The target is the terminase TerL endonuclease subunit from Actinomycetes.

Target sequence: MARGALRDETTFGVIWAADPKADPFAEETQRTANPGFGISPTRAFLRQAAVKAQQSPADLASYLRLHLGIRTKQQTKYLDLDAWDRNASIVDELRLRGRKCYGGLDLASTSDLCALCWVFPDEDRSGFDLLWRLWTPVDNVAALDKRTAGAASAWVKAGILTATPGNVADYDYIHATVMQDAEIFDVAEIAYDRWNSTQLVNDLTADGAPMVTMGQGYASMSSPTKELQRLVLSGTEETPVMRHGGNPAVRWMVDNFAVAMDPAGNVKPDKANAADKIDAVAALIMALSRAIAAGAEQTSACEDDGLMVV

Starting minibinder: SEREERRQRLKWDLKHAQYFLKREIFYYEEYASTPEGRGDPLTLQGQLRPIAELKEKVARLEAELAAV

A model of the two together, with the target as the first chain:
Amino acid sequence: MARGALRDETTFGVIWAADPKADPFAEETQRTANPGFGISPTRAFLRQAAVKAQQSPADLASYLRLHLGIRTKQQTKYLDLDAWDRNASIVDELRLRGRKCYGGLDLASTSDLCALCWVFPDEDRSGFDLLWRLWTPVDNVAALDKRTAGAASAWVKAGILTATPGNVADYDYIHATVMQDAEIFDVAEIAYDRWNSTQLVNDLTADGAPMVTMGQGYASMSSPTKELQRLVLSGTEETPVMRHGGNPAVRWMVDNFAVAMDPAGNVKPDKANAADKIDAVAALIMALSRAIAAGAEQTSACEDDGLMVV
Amino acid sequence: SEREERRQRLKWDLKHAQYFLKREIFYYEEYASTPEGRGDPLTLQGQLRPIAELKEKVARLEAELAAV
């Protein structure tokens, strides 16, 4: 029996867990999961955490895991889909021409999806316009349809998802699209996964694309992943912040999105535990990371320069 | 057939899982090799969890594929 009777006074409280079927808000349940109950954590601390947990699914999942040691099979969505939908204002591509943007290119050697995201910051950086390019080998469309209840074929017909010839990623299509977009937009940087240094990346660099490597561990991904969540939550229908145009393939991947968390509270995209593909969200996170970094540098430069404005 | 479609699906899923397992190991070893990583055992421990989960996923997919 792995529960209750197997409690261990060791340094790590991983084995200190409440009965998942017990009332998660009862003091007895809190006591069972916390050997130091009343001192560390205090009774008041746990009461406050329990009140917070009753207010949202995300806080409930955190409360169950962190304070009661309950493994939640029902993962709370890291990106709240209702919050995402409040940001679904129309993105007019004609108004994006000539605007500065930051790209994120998520390539997988055998994935049925490759994703490019362009992030266009507002001039005052209060929000962002978002644009995606999505590709999958044509041979994978039927399999993707089964997982999306026929939606993938509709996305191909609508031009939301580009079906490329063959059964593996077709980098020539991606290369052509990146170079075409770079003629239309003021592309500052295109982030890509350092692990995935492919001939495509070499060819894009040789053709003048501003390719920038990005690590995919917690050190690189945690800050932009948390900022994405914050920005999505801050948007409203009246004042959208992460304006994504309601792209239905991206919405499906937002709904799939999951994170891994380390003991220090850092997060990163978790393809092992995601419901399905999350490539569009990974591309967005990489692009957003570069946009945020550029904004911080511009603010510092302006403060250092004082009033010398031309 | 449905059986052959399932077999091809499992092969694709297996290749996908193996790719990301190698990628997670790469980033774990890269960070562990830096001074910052060597002083950050909690983050390194956190990177081991996706590796373990992907190893389990690979093993499950291998067993499922063998059973088709």
């Amino acid at each position: 029996m792995a529960r209750g009777a197997l409690r261990d006074e060791t340094t790590f409280g991983v084995i200190w867990a409440a009965d998942p079927k017990a009332d998660p808000f009862a003091e007895e349940t809190q006591r069972t999961a916390n050997p130091g109950f009343g001192i560390s954590p205090t009774r008041a601390f746990l009461r406050q955490a329990a009140v917070k947990a009753q207010q949202s699914p995300a806080d409930l999942a955190s409360y169950l895991r962190l304070h009661l040691g309950i493994r939640t099979k029902q993962q709370t969505k890291y990106l709240d889909l209702d919050a995402w939908d409040r940001n679904a204002s129309i993105v007019d591509e004609l108004r994006l021409r000539g605007r500065k943007c930051y790209g994120g290119l998520d390539l997988a050697s055998t994935s049925d999806l490759c994703a490019l995201c362009w992030v266009f910051p507002d001039e005052d950086r209060s929000g962002f316009d978002l644009l995606w390019r999505l590709w999958t080998p044509v041979d994978n469309v039927a399999a993707l349809d089964k997982r999306t209840a026929g939606a993938a074929s509709a996305w191909v017909k609508a031009g939301i998802l580009t079906a490329t010839p063959g059964n593996v990623a077709d980098y020539d299509y991606i290369h052509a699209t990146v170079m075409q977009d770079a003629e239309i937009f003021d592309v500052a940087e295109i982030a890509y996964d350092r692990w995935n240094s492919t001939q495509l990346v070499n060819d894009l660099t040789a053709d003048g694309a501003p390719m920038v490597t990005m690590g995919q561990g917690y050190a690189s991904m945690s800050s932009p992943t948390k900022e994405l969540q914050r920005l999505v939550l801050s948007g409203t229908e009246e004042t959208p912040v992460m304006r994504h145009g309601g792209n239905p393939a991206v919405r499906w991947m937002v709904d799939n999105f999951a994170v891994a968390m380390d003991p220090a509270g850092n997060v990163k995209p978790d393809k092992a535990n995601a419901a399905d593909k999350i490539d569009a969200v990974a591309a967005l996170i990489m692009a957003l990371s570069r946009a945020i970094a550029a904004g911080a540098e511009q603010t510092s430069a302006c403060e250092d320069d004082g009033l010398m404005v031309v | 057939s449905e059986r052959e479609e399932r077999r091809q699906r499992l092969k694709w899923d297996l290749k996908h899982a193996q790719y990301f397992l190698k990628r997670e190991i790469f980033y774990y070893e890269e960070y562990a090799s830096t001074p910052e990583g060597r002083g950050d055992p909690l983050t390194l421990q956190g990177q081991l969890r996706p590796i373990a989960e992907l190893k389990e996923k690979v093993a499950r997919l291998e067993a499922e594929l063998a059973a088709v």

Every structure here, and every gain, loss or neutral effect, is a computational estimate rather than a measurement.

## Round 1: Glu30Ala

How does the binder mutation Glu30Ala affect the bound state?

Result: It is predicted to be destabilised. Helix 1 loses a negative charge, but neither design docks convincingly, so contacts cannot say why. The starting design remains the reference, our best so far.

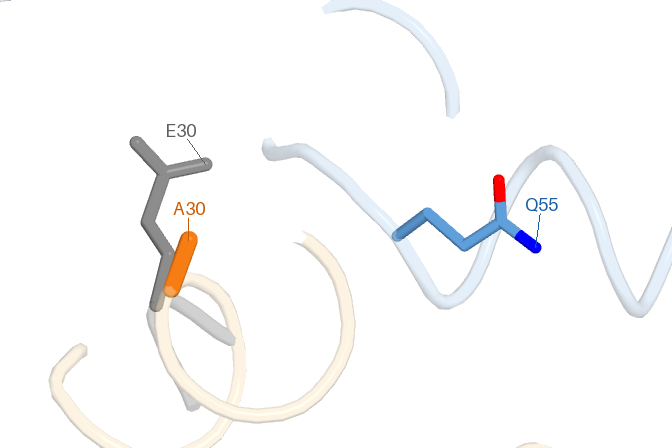
Glu30Ala near target Gln55, with the old binder overlaid on the new pose (old side chain gray, new orange, target residues blue). Only one of the repeated predictions is pictured each time, with dashes for its possible hydrogen bonds; the text counts only contacts that most of the models share.

## Round 2: His16Leu and Glu24Asp

With His16Leu and Glu24Asp, is binding tightened or loosened?

Result: Loosened, the prediction suggests. Both mutations sit in helix 1, and with the binder's placement still uncertain, the loss goes unexplained.

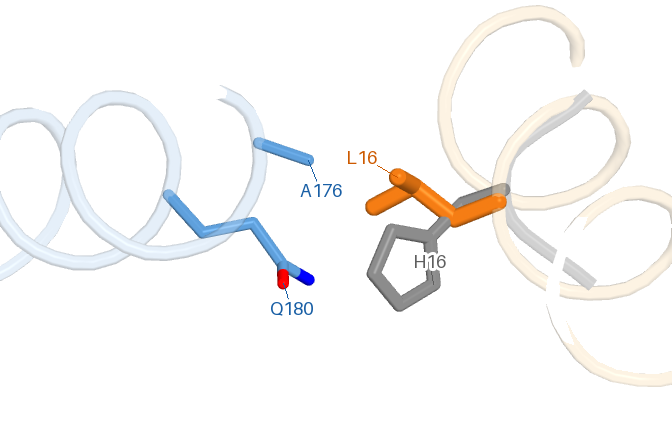
His16Leu near target Ala176 and Gln180, with the old binder overlaid on the new pose.

## Round 3: Tyr27Glu and Pro50Ala

Do Tyr27Glu in helix 1 and Pro50Ala in helix 3 improve binding?

Result: No, predicted binding is worse. Again there is no reliable complex to interpret, and neither mutation is kept.

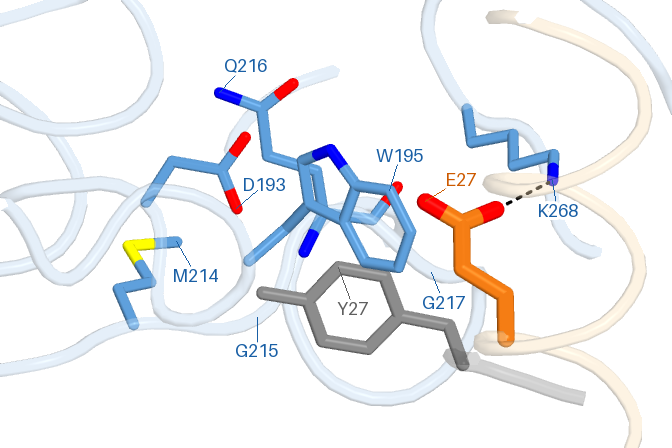
Tyr27Glu among target residues including Asp193, Trp195 and Gln216.

## Round 4: Leu54Tyr

What's the verdict on Leu54Tyr?

Result: Favourable, with a large predicted gain. The binder now takes a well-defined position, with Tyr54 in helix 3 resting against target Ala272 and hydrogen bonding to its backbone. Leucine's side chain cannot make that bond, which may explain the gain. This variant becomes the reference.

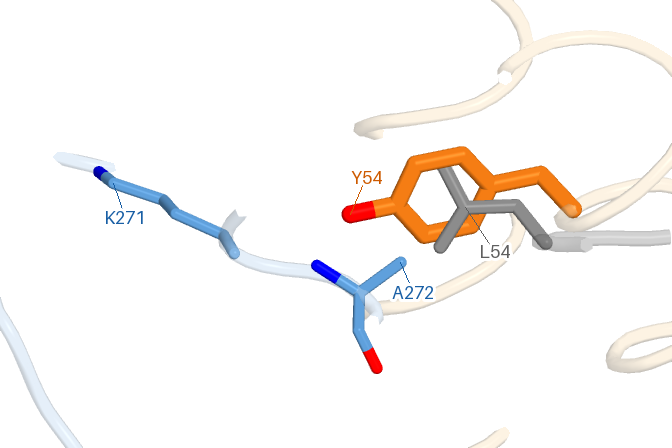
Leu54Tyr beside target Lys271 and Ala272.

## Round 5: Gln47Phe and Tyr54Leu

Is a variant with Gln47Phe and Tyr54Leu at least as good as the reference?

Result: Yes, it is predicted to surpass it, and becomes the reference. In helix 3, Gln47 touched only target Tyr218, whereas Phe47 also lies against Gly217 and Lys268. Leu54 still touches target Ala272, without the hydrogen bond. The binder shifts, and its Gly46 backbone gains a hydrogen bond to target Tyr218.

Gln47Phe is now the only difference from the start, so it earns the credit for the gain over that design, probably because the ring covers more target surface.

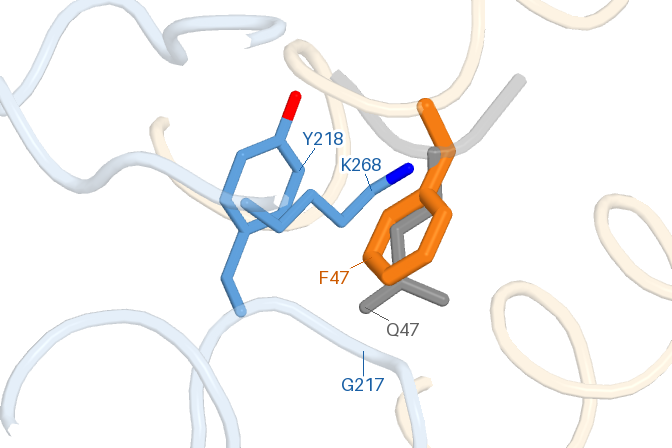
Gln47Phe beside target Gly217, Tyr218 and Lys268.

## Round 6: Phe20His and Phe47Glu

After Phe20His and Phe47Glu, does the binder attach better?

Result: No, it is predicted to attach less well. His20 keeps phenylalanine's contact with target Lys271 but loses Ala108. Glu47 gains a salt bridge to target Lys268 and a hydrogen bond to the Tyr218 backbone, but packs less widely, and the binder shifts. The polar bonds seem not to repay the lost packing, though either mutation could be responsible.

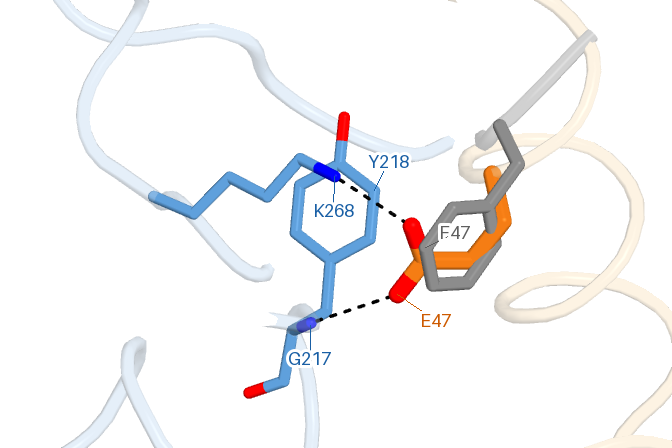
Phe47Glu beside target Gly217, Tyr218 and Lys268.

## Round 7: Tyr19Ile and Leu42Arg

What do Tyr19Ile and Leu42Arg do to the bound state?

Result: The modelled complex is greatly destabilised, with no dependable placement left. Tyr19 lay against target Ala108 and Trp195 and hydrogen bonded to Asn196, while Leu42 covered target Pro263 and Ala264. Isoleucine lacks the ring and hydroxyl, and arginine brings charge to a nonpolar patch, so both are plausible culprits.

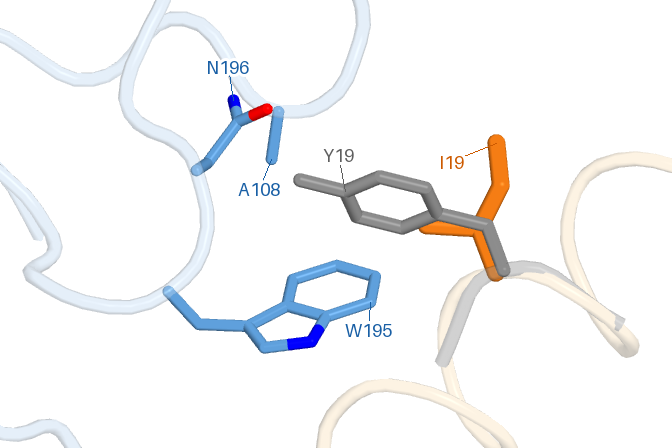
Tyr19Ile overlaid on the earlier pose, with target Ala108, Trp195 and Asn196.

## Round 8: Arg9Glu and Glu53Asp

Do Arg9Glu and Glu53Asp tighten or loosen binding?

Result: They tighten it, going by the prediction, and both join the reference. Arg9 had no lasting partner, but Glu9 forms a salt bridge with target Lys146. Nearby, binder Asp13 gains one with target Arg147. The shorter Asp53 keeps the hydrogen bond to target Asn273 without Glu53's close approach to the negative Asp270. Both changes appear to improve charge matching, but their shares cannot be separated.

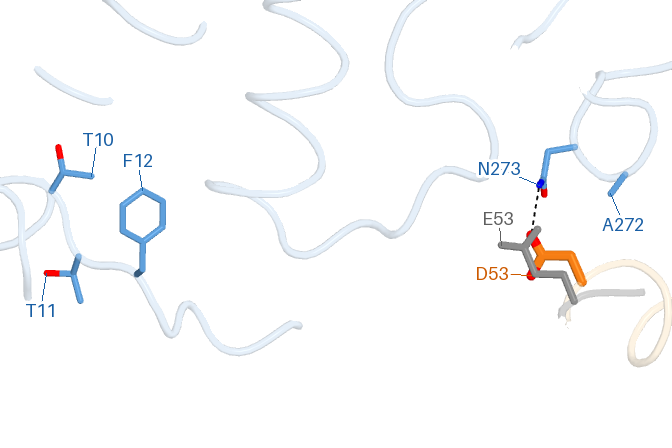
Glu53Asp among target residues including Ala272 and Asn273.

## Round 9: Glu5Gln

Does Glu5Gln make for better binding?

Result: No, predicted binding stays about the same, and the reference keeps Glu5. The neutral glutamine gives up a salt bridge to target Lys146, which may be dispensable because binder Glu9 pairs with the same lysine.

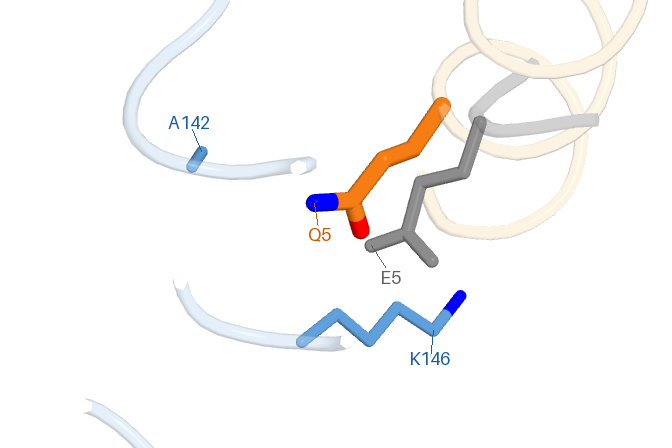
Glu5Gln near target Ala142 and Lys146.

## Round 10: Arg23Leu

What's the verdict on Arg23Leu?

Result: Unfavourable, with far weaker predicted binding. From helix 1, Arg23 formed a salt bridge with target Asp193, hydrogen bonded to Gln216 and lay against Trp195. Leucine can supply neither polar bond, which is probably why the variant no longer docks reliably.

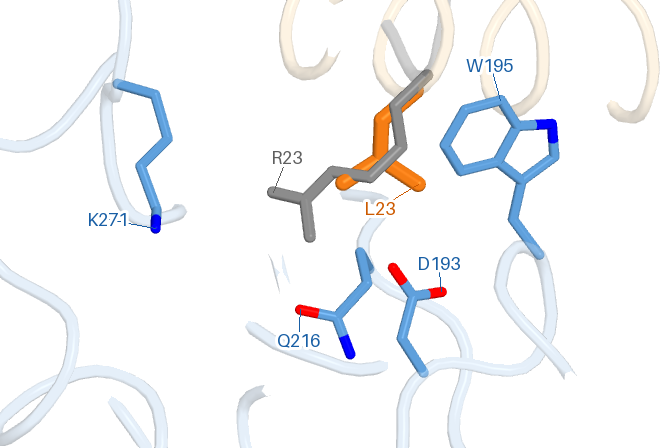
Arg23Leu overlaid on the earlier pose, with target Asp193, Trp195, Gln216 and Lys271.

## Round 11: Thr43His

Does Thr43His clear the bar set by the reference?

Result: No, its predicted binding falls short. Both side chains touch target Tyr218 from helix 3, but only threonine hydrogen bonds to Asp262. Its small hydroxyl seems better placed for that than the bulkier histidine ring.

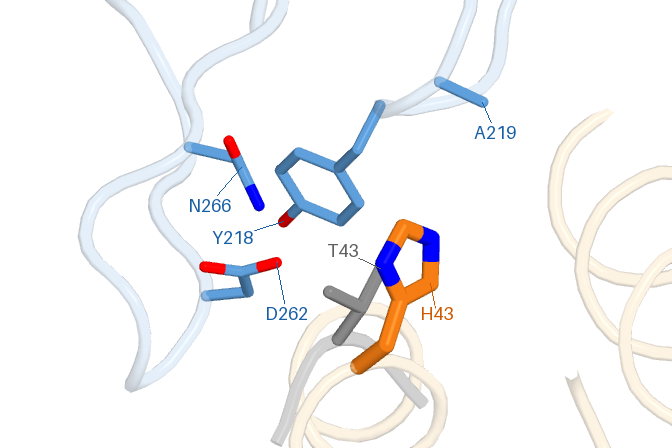
Thr43His with target Tyr218, Ala219, Asp262 and Asn266.

## Round 12: Glu5Asp and Phe20Trp

Does the binder attach better with Glu5Asp and Phe20Trp?

Result: No, it is expected to attach far less well. Asp5 loses the salt bridge to target Lys146, while Trp20 keeps target Lys271 but trades Ala108 for Ala272. Losing that bridge made little difference in round 9, so suspicion falls on the larger tryptophan, although it is not tested alone.

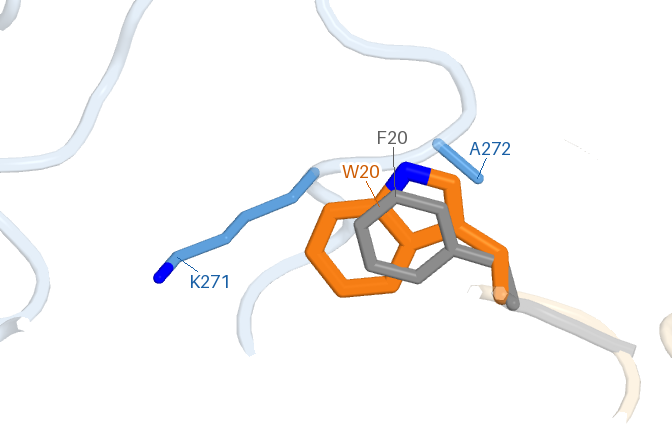
Phe20Trp near target Lys271 and Ala272, with the old binder overlaid on the new pose.

## Round 13: His16Tyr and Tyr27Glu

How do His16Tyr and Tyr27Glu affect the bound state?

Result: It is computed to be less stable. Tyr16 presses against target Asp112 and Lys277, which histidine only grazed. Tyr27 hydrogen bonded to target Asp193 and the backbone of Arg194 and Trp195, and leaned on Trp195.

Glu27 finds other backbone partners and pairs with target Arg194, but binder Glu30 loses its own bridge there. Glu27 also puts negative charge beside target Asp193. That repulsion and the missing ring may outweigh the gains, though Tyr16 could contribute.

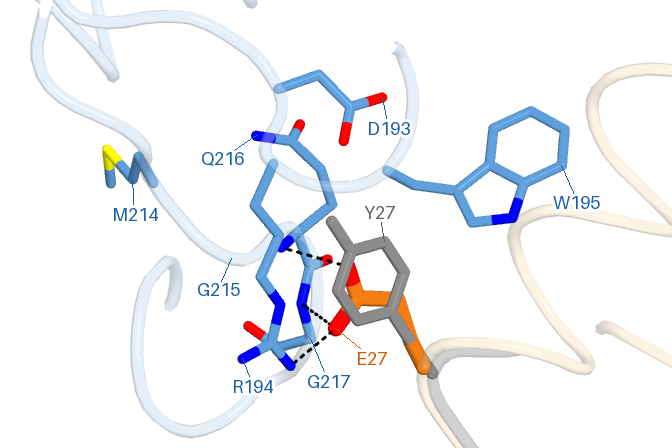
Tyr27Glu among target residues including Asp193, Arg194, Trp195 and Gln216.

## Round 14: Phe20Trp and Arg23Gly

With Phe20Trp and Arg23Gly, is binding tighter or looser?

Result: Much looser in the prediction, with no trustworthy docking position. Glycine removes the side chain that engaged target Asp193, Trp195 and Gln216, and may weaken the helix. Tryptophan adds bulk where Phe20 met target Ala108 and Lys271. Rounds 10 and 12 suggest either could hurt.

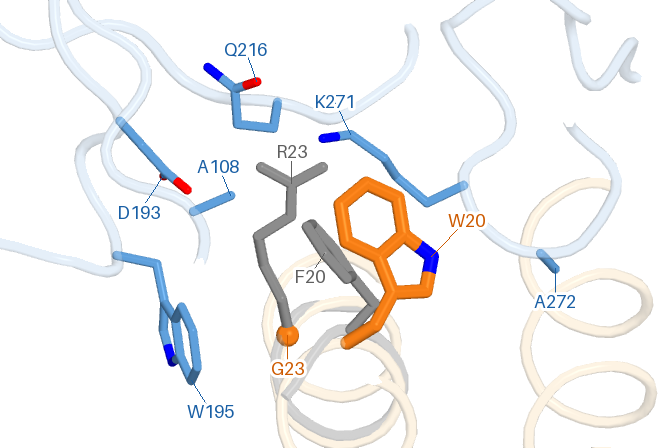
Phe20Trp and Arg23Gly overlaid on the earlier pose, with target residues including Ala108, Asp193, Trp195 and Lys271.

## What this target wants

The best design comes from round 8. It carries Arg9Glu, Gln47Phe and Glu53Asp, and is predicted to bind far better than the start.

Final sequence: SEREERRQELKWDLKHAQYFLKREIFYYEEYASTPEGRGDPLTLQGFLRPIADLKEKVARLEAELAAV

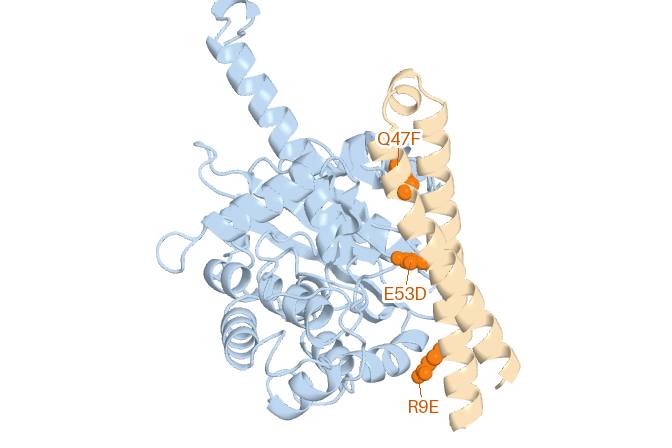
The final complex, with the target pale blue, the binder pale orange and side chains that differ from the start as orange spheres.

On binder helix 1, the predictions favour arginine at 23, facing target Asp193 and Trp195. They also appear to favour Tyr19, Phe20 and Tyr27 around it, and an acid at 9 opposite target Lys146, though that evidence comes from paired mutations.

On helix 3, they favour phenylalanine at 47 against target Gly217, Tyr218 and Lys268, and threonine at 43 for target Asp262. Less certainly, they prefer nonpolar Leu42 and the short acid Asp53. Tyrosine at 54 helps the starting design, but leucine serves once Phe47 is present.

The changes to avoid are removing Arg23 or the Thr43 hydroxyl and, more tentatively, enlarging Phe20, charging the nonpolar contacts at 42 and 47, or placing an acid close to target Asp193 or Asp270.